The target was an archaeal ribosomal protein eL8/eL30/eS12/Gadd45 domain-containing protein.

Target sequence: MIDVNKALKDVSKKGTILIGEKQTKAAIKNGSAKLVVMAQNCPSAKPIATLSKEQKVPVYTYPYTGVELGYTCGKNFSVSCLAVLEEGESTILQLVKKRK

Starting nanobody, numbered sequentially along the chain: QVQLQESGGGLVQAGGSLRLSCAASGRLSDLDNVGWYRQAPGKEREFVATINSKLDTYYADSVKGRFTISRDNAKNTVYLQMNSLKPEDTAVYYCAALDFLWYGPSPFGELWDYWGQGTQVTVSS

In silico complex, binder last:
């Protein structure tokens, strides 16, 4: 069991993420996204989910609002969605690791 | 290709219980998400419950506390235990499967790869 808030904070500081609908879609399309994170109130959830499935990029639905996701990522603005490109030292990709 | 076949539907009195089964022709363990949708006459198909490969479960608000989804990968079967049934639960129930890693509330209906034929559940008052 991982601490998702810590993992998001760590990936925001020490990994590589892209924030927002445009950048998230672009990262999915060009193959750089390893994971998509969406707040529960993300207005672009359907188009991002459709694209993520087409490109086989896993999706995690953060169980709180974009304001809370933004705060967890150390931002002073709302974050409705983001793409993880590199996890760095974060455990965030363990969310989408299949059990064996 | 995965084929899904539902069973266990029928007529039941309000307050009663039914257990739906969904048999998969392929290896269920290869499917990341499985779930149940339902469609009442004249209405859009709606989400009921999903379970992912990590056994996380998600439910529509209208069925929380009354329905339980489970999967038995060894038997290639998905179950929906339905308790405290109400007339509004009357619908055709469809099993669905998705070969895509999604964590959190149900994926949108158009994302699902495979669908069963449906089983009728009728709850009389």
């Amino acid at each position: 069991m991982i601490d998702v808030n810590k993992a998001l904070k760590d990936v925001s500081k020490k990994g590589t993420i892209l924030i927002g609908e445009k950048q998230t879609k672009a990262a999915i399309k060009n193959g750089s996204a390893k994971l998509v994170v969406m707040a529960q109130n993300c207005p672009s959830a359907k188009p991002i989910a459709t694209l993520s499935k087409e490109q086989k990029v896993p999706v995690y639905t953060y169980p709180y609002t974009g304001v809370e996701l933004g705060y967890t990522c150390g931002k002073n603005f709302s974050v409705s969605c983001l793409a993880v490109l590199e996890e760095g030292e974060s455990t965030i990709l363990q969310l989408v690791k299949k059990r064996k | 290709q995965v084929q899904l076949q539902e069973s266990g539907g029928g007529l039941v009195q309000a307050g009663g219980s039914l257990r739906l089964s969904c048999a998969a022709s392929g290896r269920l363990s290869d499917l990341d998400n499985v779930g149940w949708y339902r469609q009442a006459p004249g209405k859009e198909r709606e989400f009921v419950a999903t379970i992912n490969s990590k056994l996380d479960t998600y439910y529509a608000d209208s069925v929380k506390g009354r329905f339980t989804i489970s999967r038995d990968n060894a038997k290639n079967t998905v179950y929906l235990q339905m308790n405290s049934l109400k007339p509004e639960d009357t619908a055709v129930y469809y099993c669905a499967a998705l070969d895509f890693l999604w964590y959190g509330p149900s994926p949108f209906g158009e994302l699902w790869d495979y669908w069963g034929q449906g089983t009728q559940v009728t709850v009389s008052s």

All structures and effects on binding were computed, not measured, and reflect how a structure prediction model judged the interface.

## Step 1: D30E and D113Y

In the binder's CDR1, Asp30 grazed target Lys98, while in CDR3, Asp113 formed a salt bridge with target Lys53. Together, D30E and D113Y rendered the binder less potent in the prediction. The variant could not be placed reliably. Losing the salt bridge was a plausible cause, though the edits were not separated.

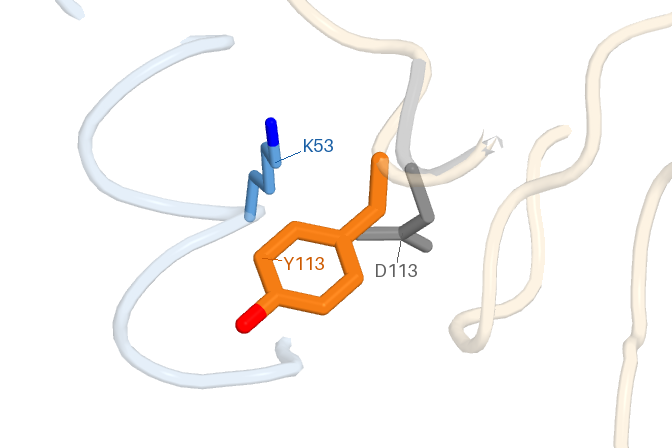
D113Y beside target Lys53, with the old side chain gray, the new one orange and the target blue. The close-ups each come from a single predicted structure, whose polar contacts are dashed; the text follows the consensus of the predictions, so the two can differ.

## Step 2: L101W and W102L

In CDR3, Leu101 lay against target Pro58 and Lys98 and paired backbones with Val59. Its neighbour Trp102 touched target Met38, Ala49 and Val59. Relative to the working design, L101W with W102L weakened the predicted interaction. No dependable pose emerged, and the two shapes were apparently not interchangeable.

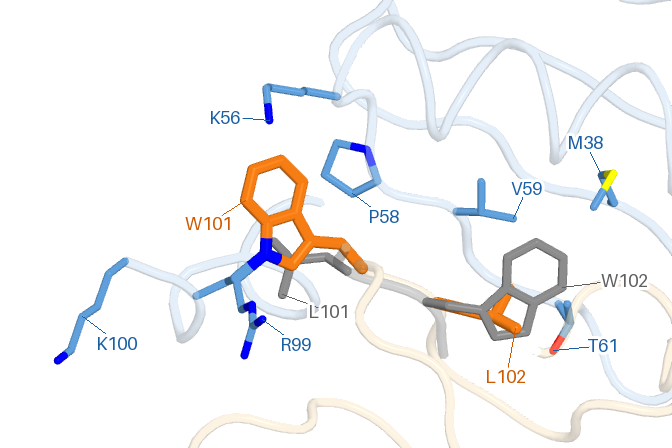
L101W and W102L near target Met38, Pro58, Val59 and Thr61.

## Step 3: L111Y

Leu111 in CDR3 rested on target Ala49 and Lys53, and its backbone hydrogen-bonded to that lysine. Per the model, L111Y probably impaired recognition. The new contacts were uncertain, but tyrosine may have been too bulky against this target helix.

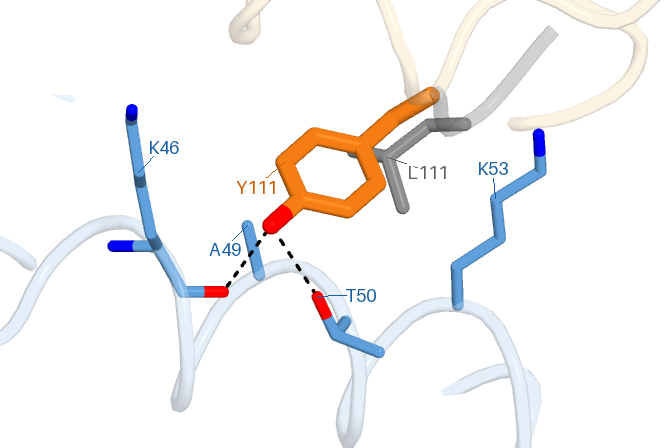
L111Y beside target Lys46, Ala49, Thr50 and Lys53.

## Step 4: G104N and S106R

In CDR3, Gly104 only brushed target Thr61, and Ser106 had no consistent partner. G104N with S106R was expected to raise affinity, and both entered the working design.

Asn104 packed against target Thr61 and hydrogen-bonded with it, while Arg106 bonded to the backbone of target Gln40. These additions apparently outweighed lost packing by binder Trp102, Tyr103 and Pro105, though neither edit could be credited alone.

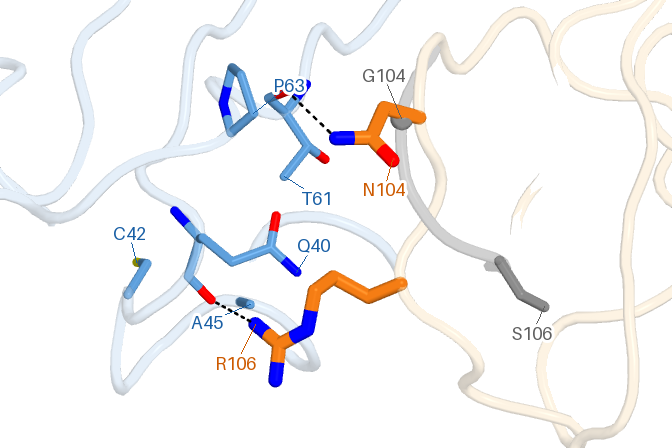
G104N and S106R near target Gln40, Ala45 and Thr61.

## Step 5: F108Q

Phe108 in CDR3 covered Ala45 and Lys46 on a target helix. The F108Q variant looked like a far worse binder in the model, with no trustworthy pose. Flexible, polar glutamine probably could not replace a flat ring over alanine's methyl group and lysine's hydrocarbon stem.

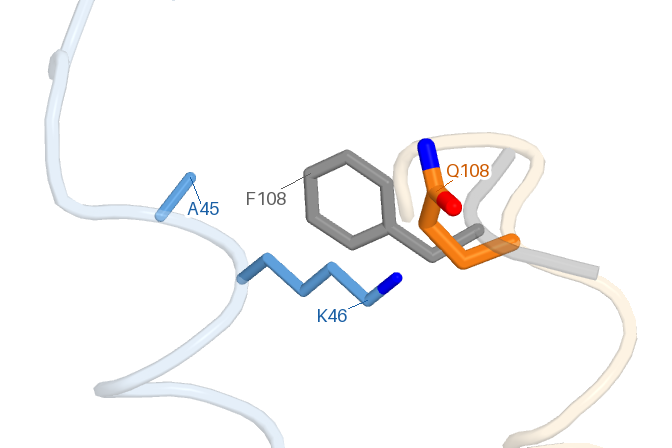
F108Q beside target Ala45 and Lys46.

## Step 6: L55G

Leu55 in CDR2 leaned on target Arg99. With L55G, the complex was predicted to be about as stable as before, and the edit was not kept. Glycine gave up the contact, while binder Tyr103 picked up target Leu95. The leucine probably contributed little.

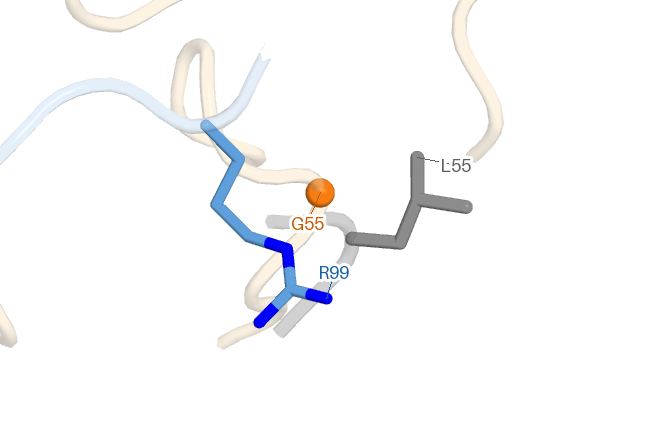
L55G beside target Arg99.

## Step 7: D113I

D113I removed the CDR3 carboxylate that paired with target Lys53. It rendered the binder much less potent in the prediction, and its placement became uncertain. This single edit suggested that the lysine needed a charged or polar partner here, which isoleucine could not supply.

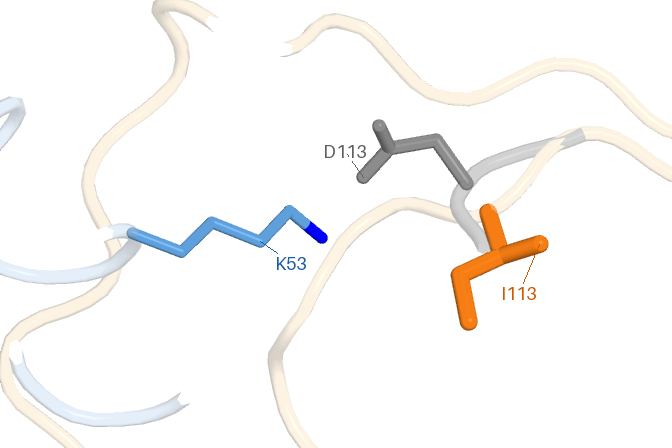
D113I, laid onto the earlier pose, beside target Lys53.

## Step 8: R106F

Arg106 in CDR3 hydrogen-bonded to the backbone of target Gln40. Relative to the working design, R106F made the computed interaction neither stronger nor weaker, so arginine stayed.

Phe106 lay against target Met38, Gln40, Ala45 and Thr61. Binder Trp102 regained target Met38, while binder Leu101 lost target Val96. Added packing seemingly offset the missing hydrogen bond.

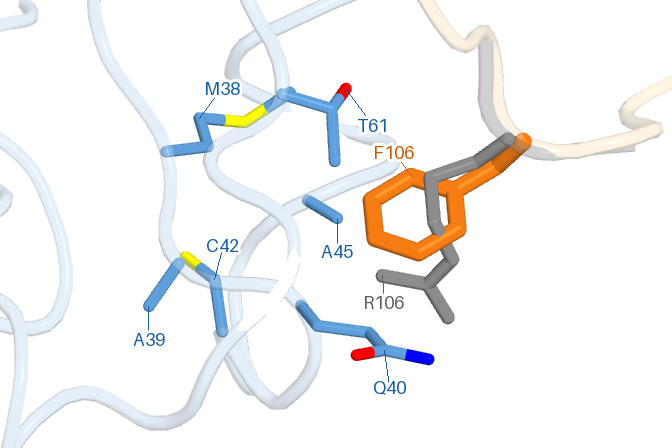
R106F among target Met38, Gln40, Ala45 and Thr61.

## Step 9: L101I

Binder Leu101 sat against target Pro58, Val96 and Lys98, with a backbone bond to Val59. Per the model, L101I probably enhanced recognition, and it joined the working design.

Ile101 kept the same partners, and the backbone of binder Asp30 gained a hydrogen bond to target Lys98. The local contacts did not explain the gain, but β-branched isoleucine favors an extended backbone, which may have suited pairing with the target strand.

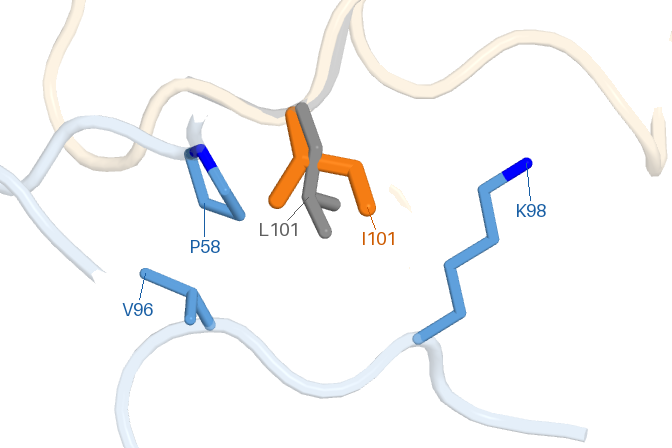
L101I beside target Pro58, Val96 and Lys98.

## Step 10: L55D and N104S

Binder Leu55 now had no regular partner, while Asn104 packed and hydrogen-bonded at target Thr61. L55D with N104S was expected to lower affinity sharply.

Asp55 gained a salt bridge to target Arg99, and binder Phe108 reached target Ala49. However, Ser104 scarcely met target Thr61, and binder Arg106 lost its bond to target Gln40. These CDR3 losses were the likelier cause, although neither edit was tested alone.

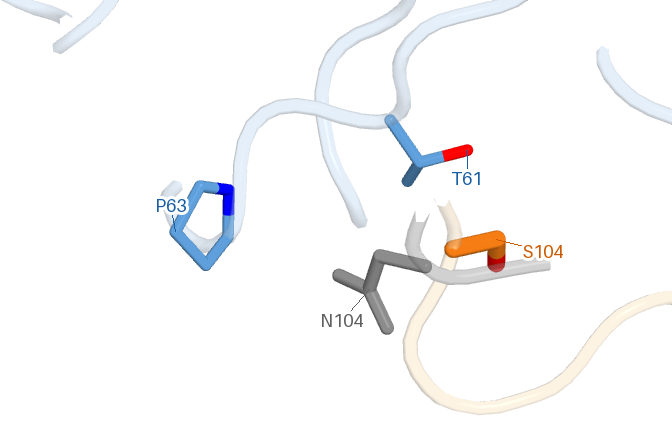
N104S beside target Thr61 and Pro63.

## Step 11: F108Q

F108Q was tried with Ile101 in place and binder Phe108 still covering target Ala45 and Lys46. The modelled variant looked far worse than the working design and again lacked a reliable pose. The gain at position 101 had apparently not made the ring dispensable.

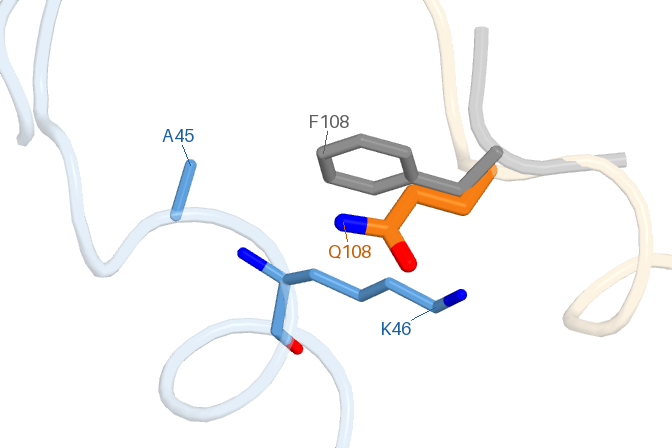
F108Q, laid onto the earlier pose, near target Ala45 and Lys46.

## Step 12: K54D

Lys54 in CDR2 hydrogen-bonded to the backbone of target Gln94 and Leu95. With K54D, predicted stability was about unchanged, and lysine was retained. Asp54 merely grazed target Lys97, and binder Asp30 lost its bond to target Lys98. The lost bonds probably added little, perhaps because water could replace them.

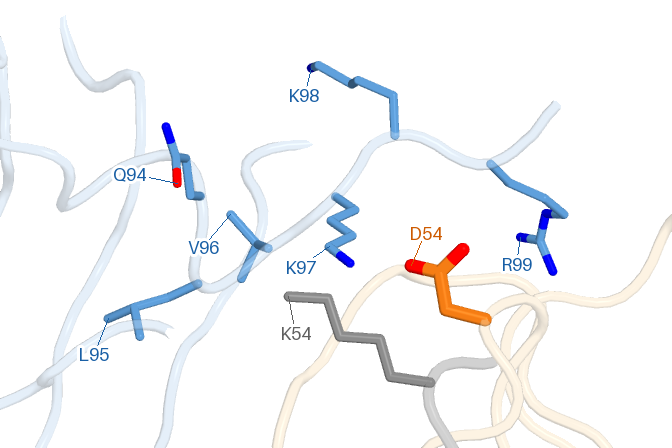
K54D near target Gln94 through Arg99.

## Step 13: I101F and N104M

Binder Ile101 touched target Pro58, Val96 and Lys98 and bonded to Val59, while binder Asn104 held target Thr61. I101F with N104M rendered predicted binding much weaker, leaving no credible pose. The ring may have fitted poorly, and methionine lacked asparagine's hydrogen-bonding amide, but this step could not separate the two effects.

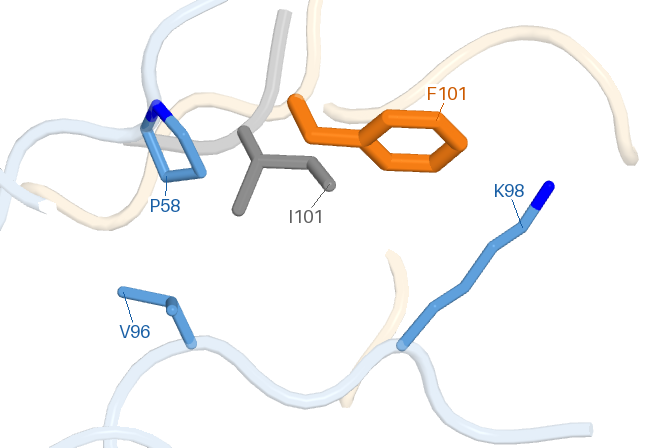
I101F beside target Pro58, Val96 and Lys98.

## Step 14: S53Q and W102N

Ser53 in CDR2 skimmed target Lys98 and Arg99. Trp102 in CDR3 covered target Ala49 and Val59 and hydrogen-bonded to Thr61. Relative to the working design, S53Q with W102N made the computed interaction far weaker. The geometry was unresolved. Removing the large indole between target helix and strand was a likely cause, though S53Q may have contributed.

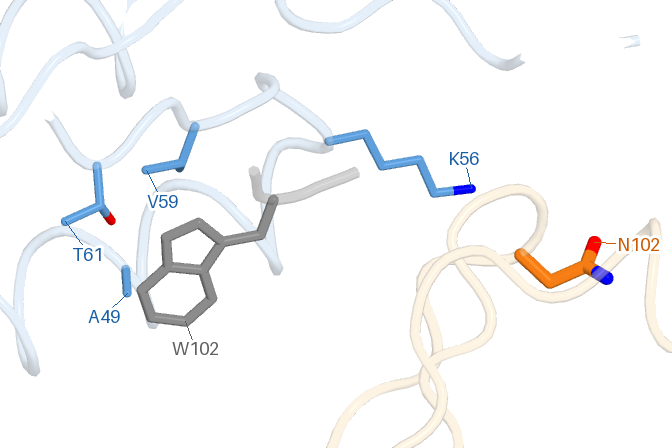
W102N, laid onto the earlier pose, near target Ala49, Val59 and Thr61.

## Step 15: L111Y

Binder Leu111 now lay on target Ala49 and Thr50, its backbone still bonded to Lys53. Per the model, L111Y probably impaired recognition severely. It again gave no settled pose, consistent with limited room against the helix.

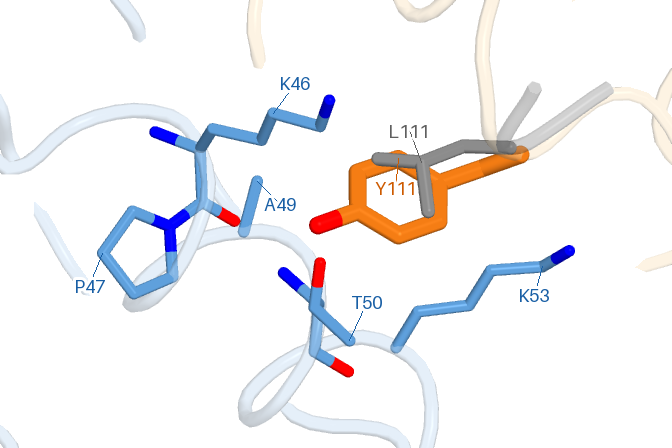
L111Y, laid onto the earlier pose, near target Ala49, Thr50 and Lys53.

## Step 16: Y103V and D113Q

Tyr103 in CDR3 paired backbones with target Val59 and Thr61 and leaned on Tyr60. Binder Asp113 held its salt bridge to target Lys53. Y103V with D113Q was expected to lower affinity.

Val103 kept tyrosine's contacts, whereas Gln113 only packed against the lysine. Binder Asp99 gained a salt bridge to target Lys56, but binder Asp30 lost its bond to target Lys98, and binder Phe100 left target Val57. The missing charge at 113 plausibly mattered, though the smaller valine could also have played a part.

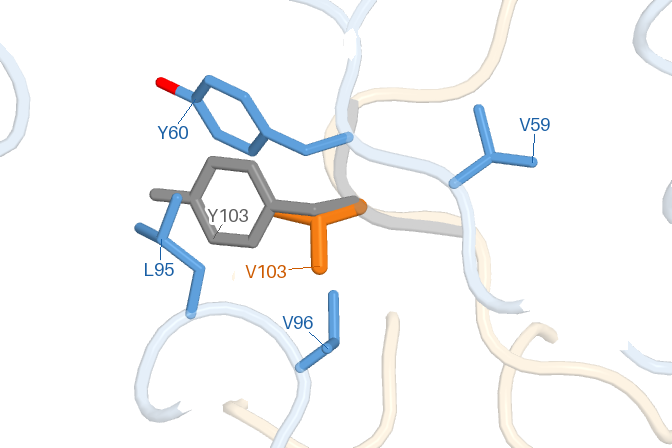
Y103V beside target Val59, Tyr60, Leu95 and Val96.

## Step 17: I101F

I101F alone enlarged the binder side chain facing target Pro58, Val96 and Lys98. The variant looked like a worse binder in the prediction.

Phe101 kept those partners and the backbone bond to target Val59, but binder Asp30 lost its bond to target Lys98. Like leucine, phenylalanine lacks β-branching, which may explain why both trailed isoleucine. The steeper fall in step 13 suggested that N104M had done additional harm.

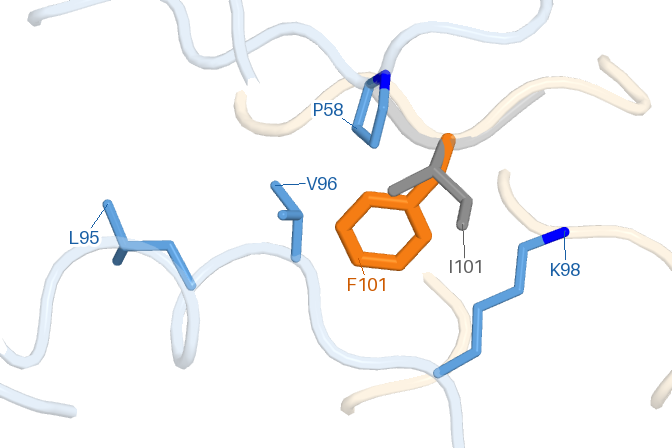
I101F among target Pro58, Leu95, Val96 and Lys98.

## Step 18: S53W

Binder Ser53 made only glancing contact with target Lys98 and Arg99. With S53W, the complex was predicted to be more stable, and the edit was carried forward.

Trp53 lay against target Val96 and Lys98 and hydrogen-bonded to the backbone of Lys97. Binder Lys54 and Trp102 gained packing on target Leu95 and Met38, respectively, although the bond from binder Asp30 disappeared. The indole probably helped by covering surface that serine could hardly reach.

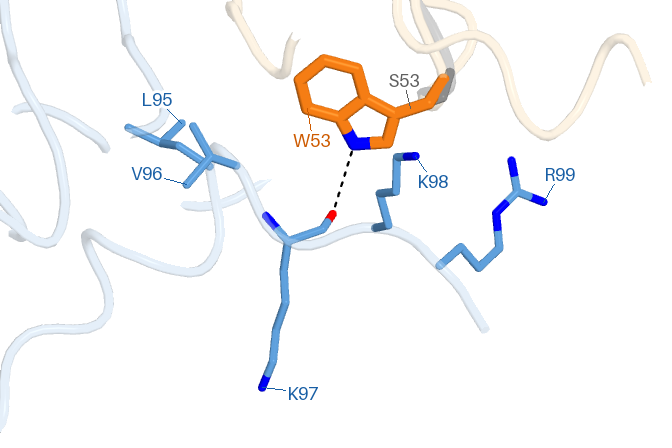
S53W near target Leu95 through Arg99.

## Step 19: Y103F

Y103F removed the hydroxyl from the binder ring resting on target Tyr60. It rendered the binder neither more nor less potent in the prediction, and tyrosine stayed. Phe103 preserved that packing and the backbone bonds to target Val59 and Thr61, so the hydroxyl seemed unnecessary.

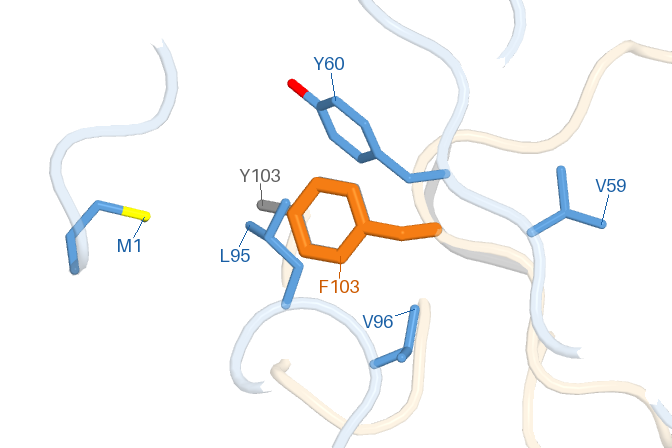
Y103F beside target Val59, Tyr60, Leu95 and Val96.

## The design and its interface

The best design carried S53W, L101I, G104N and S106R, and its predicted binding was far better than that of the start, with a confidently modelled interface.

Final sequence: QVQLQESGGGLVQAGGSLRLSCAASGRLSDLDNVGWYRQAPGKEREFVATINWKLDTYYADSVKGRFTISRDNAKNTVYLQMNSLKPEDTAVYYCAALDFIWYNPRPFGELWDYWGQGTQVTVSS

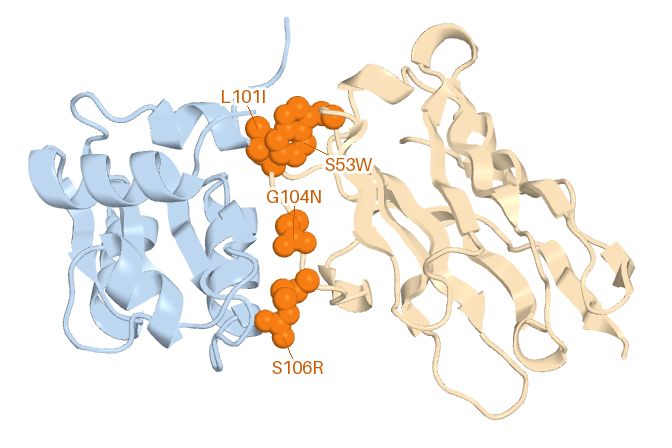
The final complex, with the target pale blue, the binder pale orange and side chains changed from the start as orange spheres.

The predictions favored a CDR3 that paired its backbone with the target strand from Val59 to Thr61. This worked best with isoleucine at binder position 101, tryptophan at 102, either tyrosine or phenylalanine at 103, and asparagine at 104, although the evidence for 102 and 104 came from paired edits. Position 106 accepted arginine or phenylalanine.

Along the target helix from Ala45 to Lys53, they favored an aromatic ring at binder position 108, a compact leucine at 111 and a negative charge at 113. Near the target's C-terminus, tryptophan at binder position 53 added useful packing, while 54 and 55 appeared more tolerant.

The changes to avoid, by these predictions, were glutamine at 108, tyrosine at 111, aromatic bulk at 101, loss of the charge at 113, and probably replacement of the binder's Trp102 or Asn104.